Designing a minibinder against a phage protein

The target is a phage protein with this sequence: MSYDLEILAKIESGDYICIAEPRYSSPTYNLGKMFRVAMDWDFDQGTIYNVADIFENIKRGITELERQPEKYVQYEPANKWGTINDALYVLRSLRDCILEQDIDTKYLYMRW

The binder starts as: QSKEEKYQKMMQKFLAELYKKGDKKGVGSSEKFKKAIRRFIKNYKKLVKKYAGSNLDSVEKDLKELLQIFLRIIAKLQ

Computed backbone of the complex, before any changes:
């Protein structure tokens, strides 16, 4: 089972439409705890978040995994499905996808 | 003329506009452009399906807004 990361725009009717996906949009659920601890964000799968509210959490996750990877070894599964490098690449691709939209983050949304 | 035929014809008209924009930008062959087109089609079909029992005028407004969003996305492609 895996996530399905999407970047969304809200249209006038109140609906959300997908405008982009990160390059690494389908990380394994096995990384879920690592993501949540590194980002200090207990996200719910399927919940739509305003990017302005959680962009700092995404950046925190990247910094944590880059600078203190040893803290997160305990969250790697024994079967090697889901490594710190995998999580780091996912979070970097998410950040890059958000920035690539060239839109104020208060107008961007996402879900896991 | 069924609702499905109407919205299929409208989608083809909107796709023609998106392709024209991509050609003017010189990006019509790029993978980023092709992905944007596929995403537009997916969103379009999802909106039509979601509103299948609803007021047609509200759906058309949403579909026109979708087109404008994707025209701007294409305008920003390199």
């Amino acid at each position: 089972m895996s996530y399905d990361l999407e970047i969304l725009a809200k249209i006038e009717s109140g609906d959300y439409i997908c405008i982009a996906e990160p390059r690494y949009s389908s990380p394994t659920y096995n990384l879920g705890k690592m993501f949540r601890v590194a980002m200090d964000w207990d996200f719910d799968q399927g919940t739509i978040y305003n990017v302005a509210d959680i962009f700092e959490n995404i950046k925190r996750g990247i910094t944590e995994l880059e600078r203190q990877p040893e803290k997160y070894v305990q969250y790697e599964p024994a079967n090697k499905w889901g490594t710190i490098n995998d999580a780091l690449y996912v979070l970097r691709s998410l950040r890059d996808c958000i920035l690539e939209q060239d839109i104020d983050t208060k107008y961007l949304y996402m879900r896991w | 003329q069924s609702k499905e035929e109407k919205y299929q014809k409208m989608m083809q008209k909107f796709l023609a506009e998106l392709y024209k924009k991509g050609d003017k930008k010189g990006v019509g062959s790029s993978e980023k452009f092709k992905k944007a087109i596929r995403r537009f089609i997916k969103n379009y079909k999802k909106l039509v399906k979601k509103y299948a029992g609803s007021n047609l005028d509200s759906v058309e407004k949403d579909l026109k807004e979708l087109l404008q969003i994707f025209l701007r996305i294409i305008a920003k492609l390199q």

All structures and binding outcomes here are computational predictions, and none has been measured.

The first mutant changes the binder's K to L at position 50 and K to S at position 76. K50 forms a salt bridge with target D15, while K76 grazes target Q101, D102 and I103. How does it compare with the start?

Prediction: Computed binding goes down sharply, and no reliable bound arrangement emerges. Losing the salt bridge is a plausible cause, though the replacements are not separated. The starting design remains the running best.

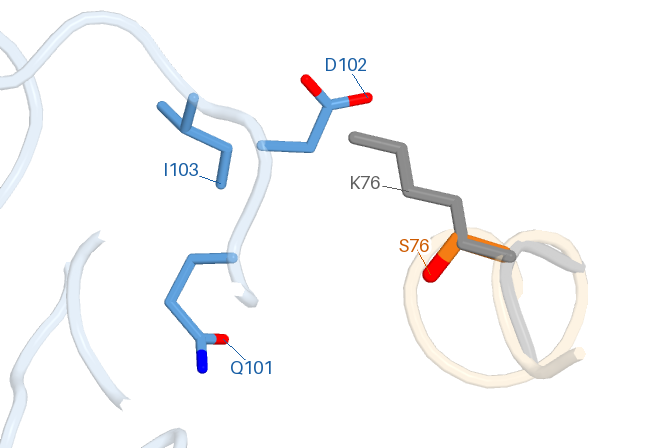
K to S at position 76 is overlaid on the earlier pose, with the old side chain gray, the new one orange and target Q101, D102 and I103 blue. Throughout, dashed lines are the polar contacts of just the one model drawn; the text follows the consensus of the predictions, so the two can differ.

In the binder's third helix, I73 rests against target I19. What follows from I to R at position 73?

Prediction: Predicted binding is far weaker, with no dependable placement. In this sequence context, a charged side chain apparently cannot stand in for the hydrophobic contact.

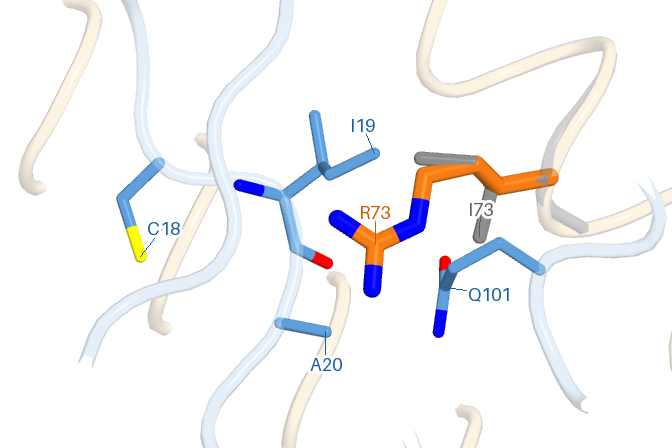
I to R at position 73 is overlaid on the earlier pose near target I19 and Q101.

In the binder's second helix, L47 touches target I11 and D15. What does L to F at position 47 do?

Prediction: It is predicted to diminish binding greatly. F47 keeps both partners and adds target I17, but binder K50 stops packing against D15. The larger ring may disturb its neighbor's fit.

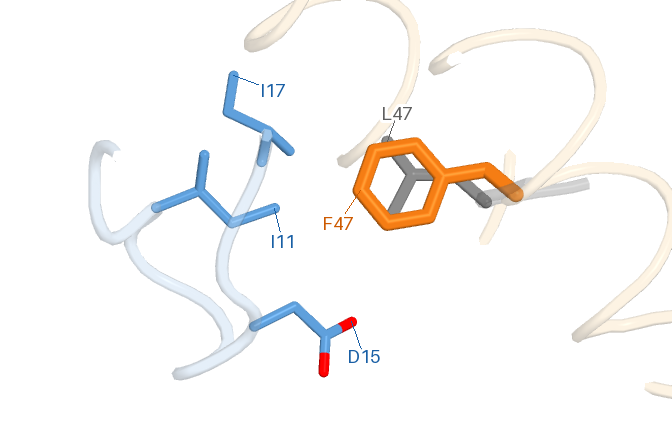
L to F at position 47 appears with target I11, D15 and I17.

Binder N43 touches target I17 and hydrogen bonds to the C18 backbone, L47 meets I11 and D15, and K76 skims Q101 through I103. How do N to D at position 43, L to F at position 47 and K to R at position 76 fare together?

Prediction: The mutant underperforms badly in silico, and its position is uncertain. F47 is already costly alone, so the other replacements cannot be judged.

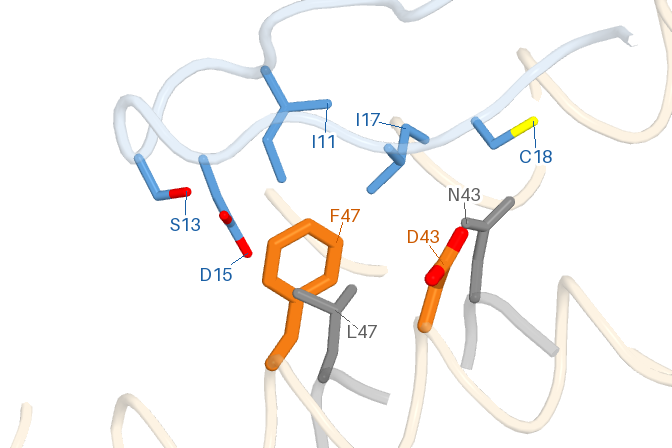
L to F at position 47 and N to D at position 43 appear near target I11, D15, I17 and C18.

Binder K32 and R39 form salt bridges with target E100 and E21, respectively, and R39 also touches I19 and A20. Binder D62 contacts target I11, hydrogen bonds to S13 and lies near the like-charged D15. What comes of K to N at position 32, R to Y at position 39 and D to W at position 62?

Prediction: Predicted affinity is much lower, without a convincing complex. Removing both salt bridges or adding a bulky tryptophan could be responsible.

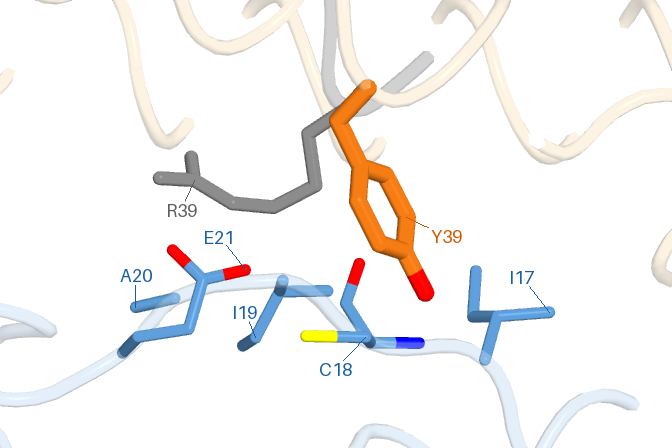
R to Y at position 39 is overlaid on the earlier pose beside target I17 through E21.

Binder L47 and D62 both touch target I11, with L47 also against D15 and D62 bonded to S13. What about L to W at position 47 with D to E at position 62?

Prediction: Computed binding falls steeply, leaving the new contacts uncertain. Both side chains grow, which may crowd the area around target I11.

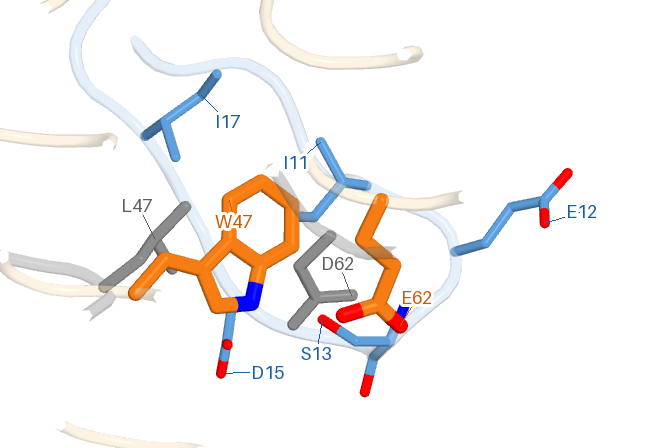
L to W at position 47 and D to E at position 62 appear near target I11, S13 and D15.

Binder N43 lies against target I17 and bonds to the C18 backbone, while binder K46 sits near the similarly positive target R111. How does binding respond to N to V at position 43 and K to Q at position 46?

Prediction: Predicted binding is much weaker, and the binder cannot be placed reliably. Valine's side chain cannot hydrogen bond, a loss that may outweigh any relief from charge repulsion.

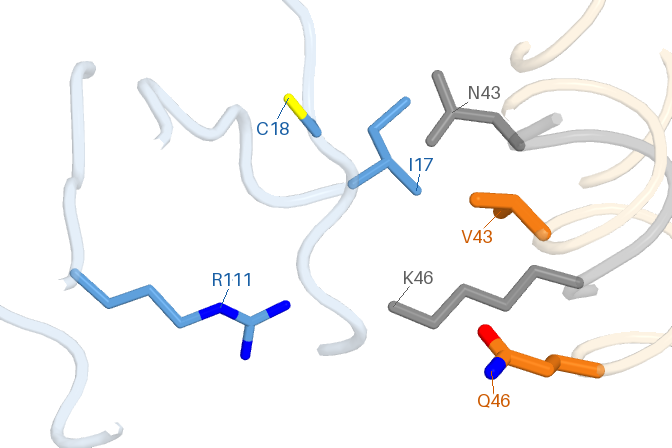
N to V at position 43 and K to Q at position 46 appear with target I17, C18 and R111.

Binder Y51 touches and hydrogen bonds to target D15, and binder L66 and I69 both meet target I17. What happens with Y to F at position 51, L to F at position 66 and I to L at position 69?

Prediction: The mutant heavily underperforms in silico, with no trustworthy arrangement. These conservative-looking replacements remove a bonding hydroxyl and reshape a hydrophobic contact, and either could matter.

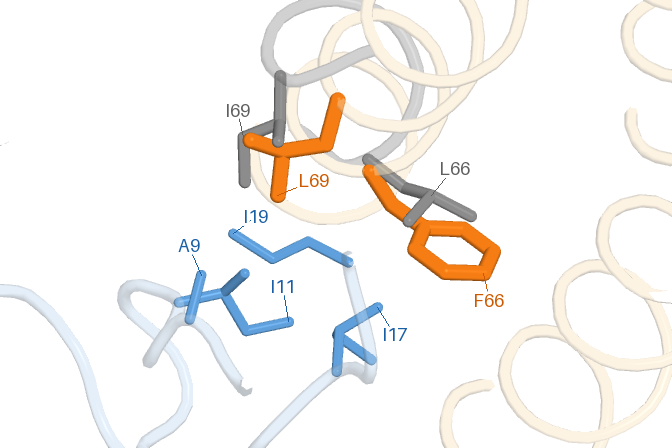
I to L at position 69 and L to F at position 66 appear near target I11, I17 and I19.

Binder R39 pairs with target E21 and touches I19 and A20, while K61 brushes target E12. Binder E65 meets target I11 and E12, bonding to the E12 backbone despite their like charges. What is the effect of R to I at position 39, K to A at position 61 and E to K at position 65?

Prediction: Predicted affinity is far lower, and no clear binding mode appears. A positive charge near target E12 seemingly cannot compensate for disturbing the existing contacts.

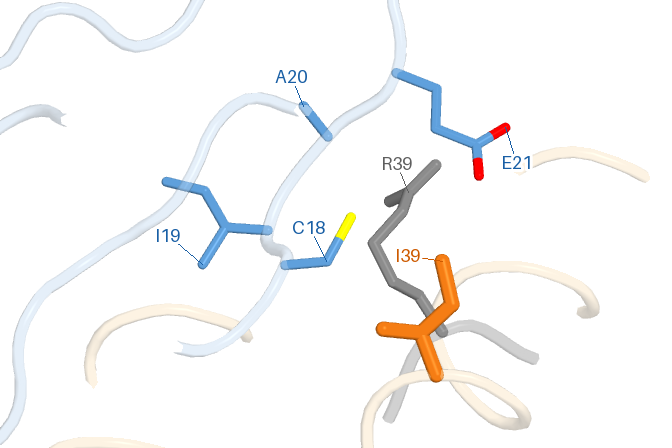
R to I at position 39 appears beside target C18 through E21.

Binder L66 lies against target I17. How does L to Q at position 66 compare with the running best, still the starting design?

Prediction: Computed binding goes down. Q66 still reaches target I17, but binder I69 no longer does, suggesting that a polar amide unsettles this hydrophobic cluster.

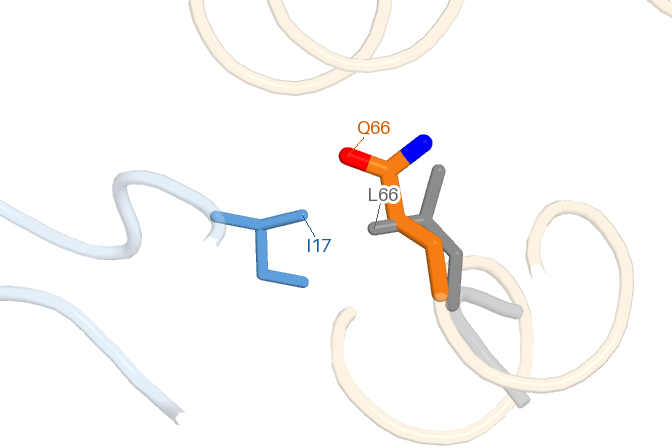
L to Q at position 66 appears with target I17.

Binder R39 contacts target I19 and A20 and pairs with E21. Binder D62 touches target I11 and bonds to S13, close to D15. What do R to Y at position 39 and D to I at position 62 bring?

Prediction: They are predicted to boost binding, and this mutant becomes the running best. Y39 lies along target C18 through E21, and I62 touches S13. Broader ring contact and less repulsion from D15 may both help. Y39 also appears in the earlier mutant with N32 and W62, so the accompanying replacements evidently matter.

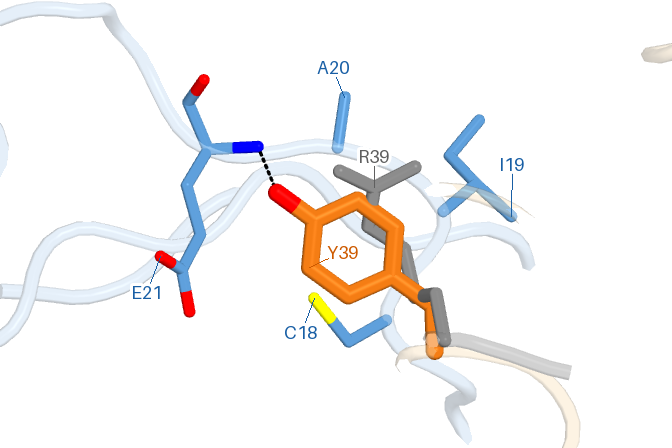
R to Y at position 39 appears with target C18, I19, A20 and E21.

Binder Y39 now covers target C18 through E21, and L47 still meets I11 and D15. What results from Y to H at position 39 and L to V at position 47?

Prediction: Predicted binding is far weaker. H39 loses target C18, and V47 has no consistent partner. Both smaller side chains probably lack the necessary reach.

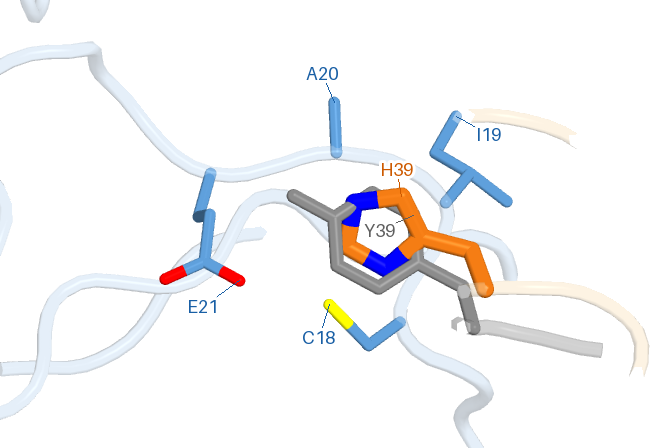
Y to H at position 39 appears beside target C18 through E21.

Binder K50 rests against target D15 in a salt bridge. What does K to E at position 50 do?

Prediction: Computed binding drops sharply. E50 puts a negative charge beside D15, most likely turning attraction into repulsion.

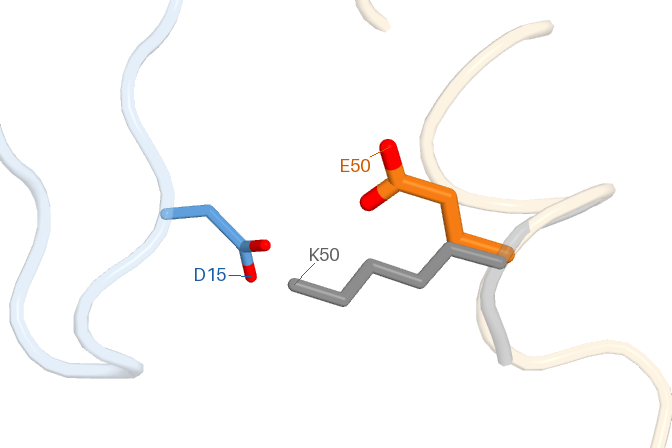
K to E at position 50 appears with target D15.

Binder K50 pairs with target D15, whereas K76 only brushes Q101 through I103. How do K to T at position 50 and K to L at position 76 fare?

Prediction: The mutant underperforms by a wide margin in silico. T50 hardly reaches D15, L76 grazes Q101 and D102, and binder Y39 loses contact with target I19 and A20. The missing salt bridge is again a likely contributor.

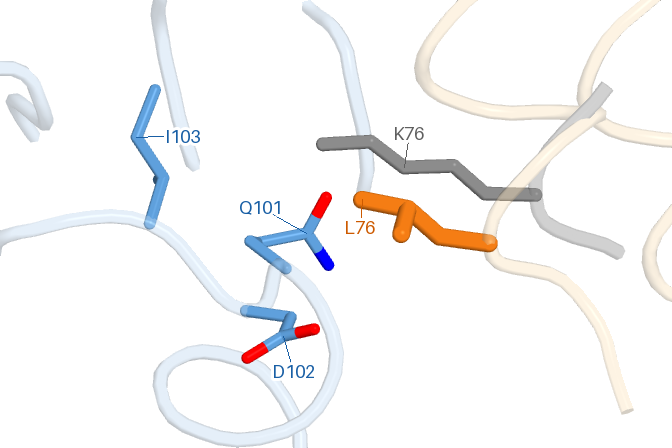
K to L at position 76 appears near target Q101, D102 and I103.

In the binder's second helix, K42 forms a salt bridge with target E6. What follows from K to R at position 42?

Prediction: Predicted affinity is higher, and R42 joins the running best. Its salt bridge is with target E21 instead. Arginine's longer reach may let it supply the charge partner that E21 lost when binder R39 was replaced.

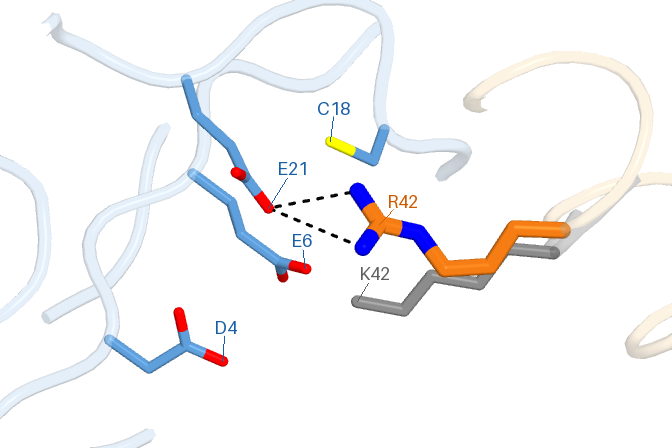
K to R at position 42 appears with target D4, E6, C18 and E21.

Binder L47 touches target I11 and D15, and binder F70 sits against target I19. What about L to R at position 47 with F to Y at position 70?

Prediction: The pair is predicted to diminish binding greatly, with no credible docking. Both replacements bring polar groups toward target isoleucines, where they may be costly to bury.

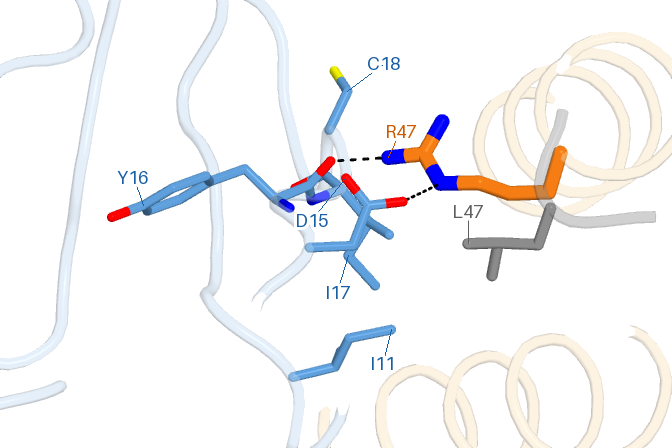
L to R at position 47 appears near target I11, D15 and I17.

Binder K3, in the first helix, and A36, in the second, have no lasting target contact, while I73 touches target I19. What comes of K to P at position 3, A to Q at position 36 and I to R at position 73?

Prediction: The mutant outperforms the running best in silico and takes its place. Q36 and R73 both hydrogen bond to the target I19 backbone, and R73 also lies against I19 and bonds to Q101. P3 makes no regular contact. The new bonds may explain the gain, but since R73 alone fares poorly in the starting design, its value seems to depend on the surrounding replacements.

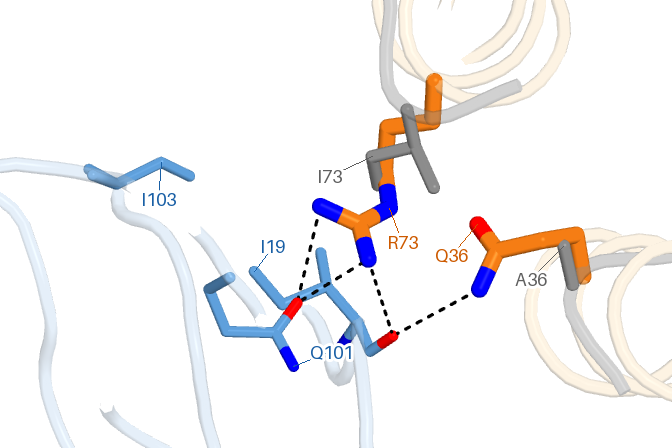
I to R at position 73 and A to Q at position 36 appear with target I19, Q101 and I103.

Binder K46 lies near the positive target R111, and L47 now touches only target D15. How does binding respond to K to Y at position 46 and L to Y at position 47?

Prediction: Predicted binding is much weaker, and the complex is poorly defined, so neither replacement is kept. A ring at position 47 may again fit badly, though Y46 could contribute.

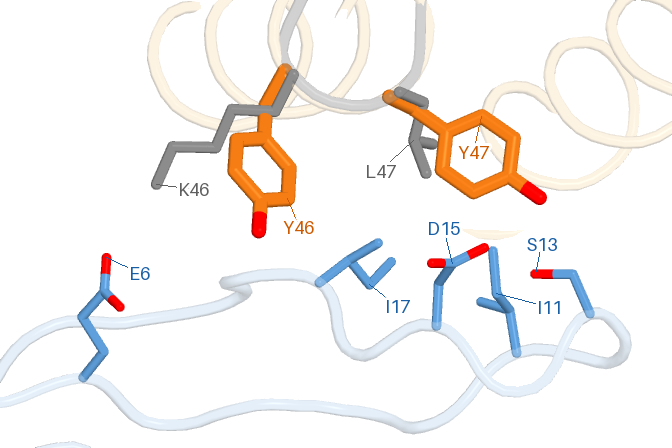
L to Y at position 47 and K to Y at position 46 are overlaid on the earlier pose near target E6, I11, D15 and I17.

The best design overall carries P3, Q36, Y39, R42, I62 and R73, and its predicted binding is far stronger than that of the start. Its sequence is: QSPEEKYQKMMQKFLAELYKKGDKKGVGSSEKFKKQIRYFIRNYKKLVKKYAGSNLDSVEKILKELLQIFLRRIAKLQ

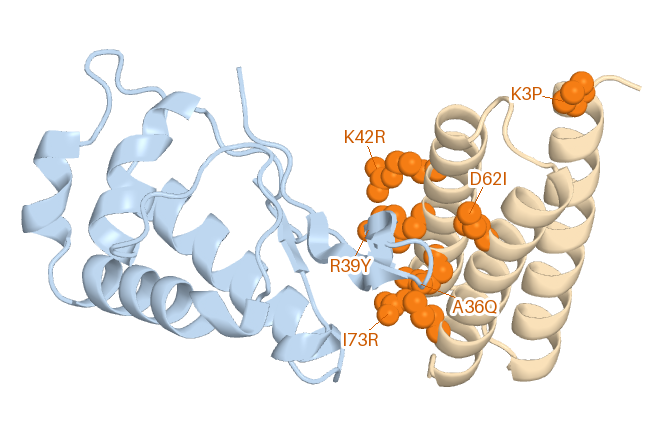
The final complex shows the target in pale blue and the binder in pale orange, with side chains that differ from the start as orange spheres.

The predictions favor a binder whose second and third helices cover the target's strand isoleucines and add polar bonds around them. On the binder, that means hydrophobic L66 and I69 against target I17, F70 against I19, and a broad Y39 ring along C18 through E21. Binder Q36, N43, E65 and R73 supply hydrogen bonds to the target backbone. Q36, Y39, R73 and the uncharged I62 beside target S13 are supported only in combinations.

The predictions also favor positive partners for the target's acids, with binder R42 facing E21 and K50 facing D15, joined there by the Y51 hydroxyl. Position 47 is best left as leucine, since every mutant with a smaller, aromatic or charged residue there has much lower predicted affinity. The other changes to avoid are removing or reversing the charge at position 50, making position 66 polar and, less certainly, giving up the amide at position 43.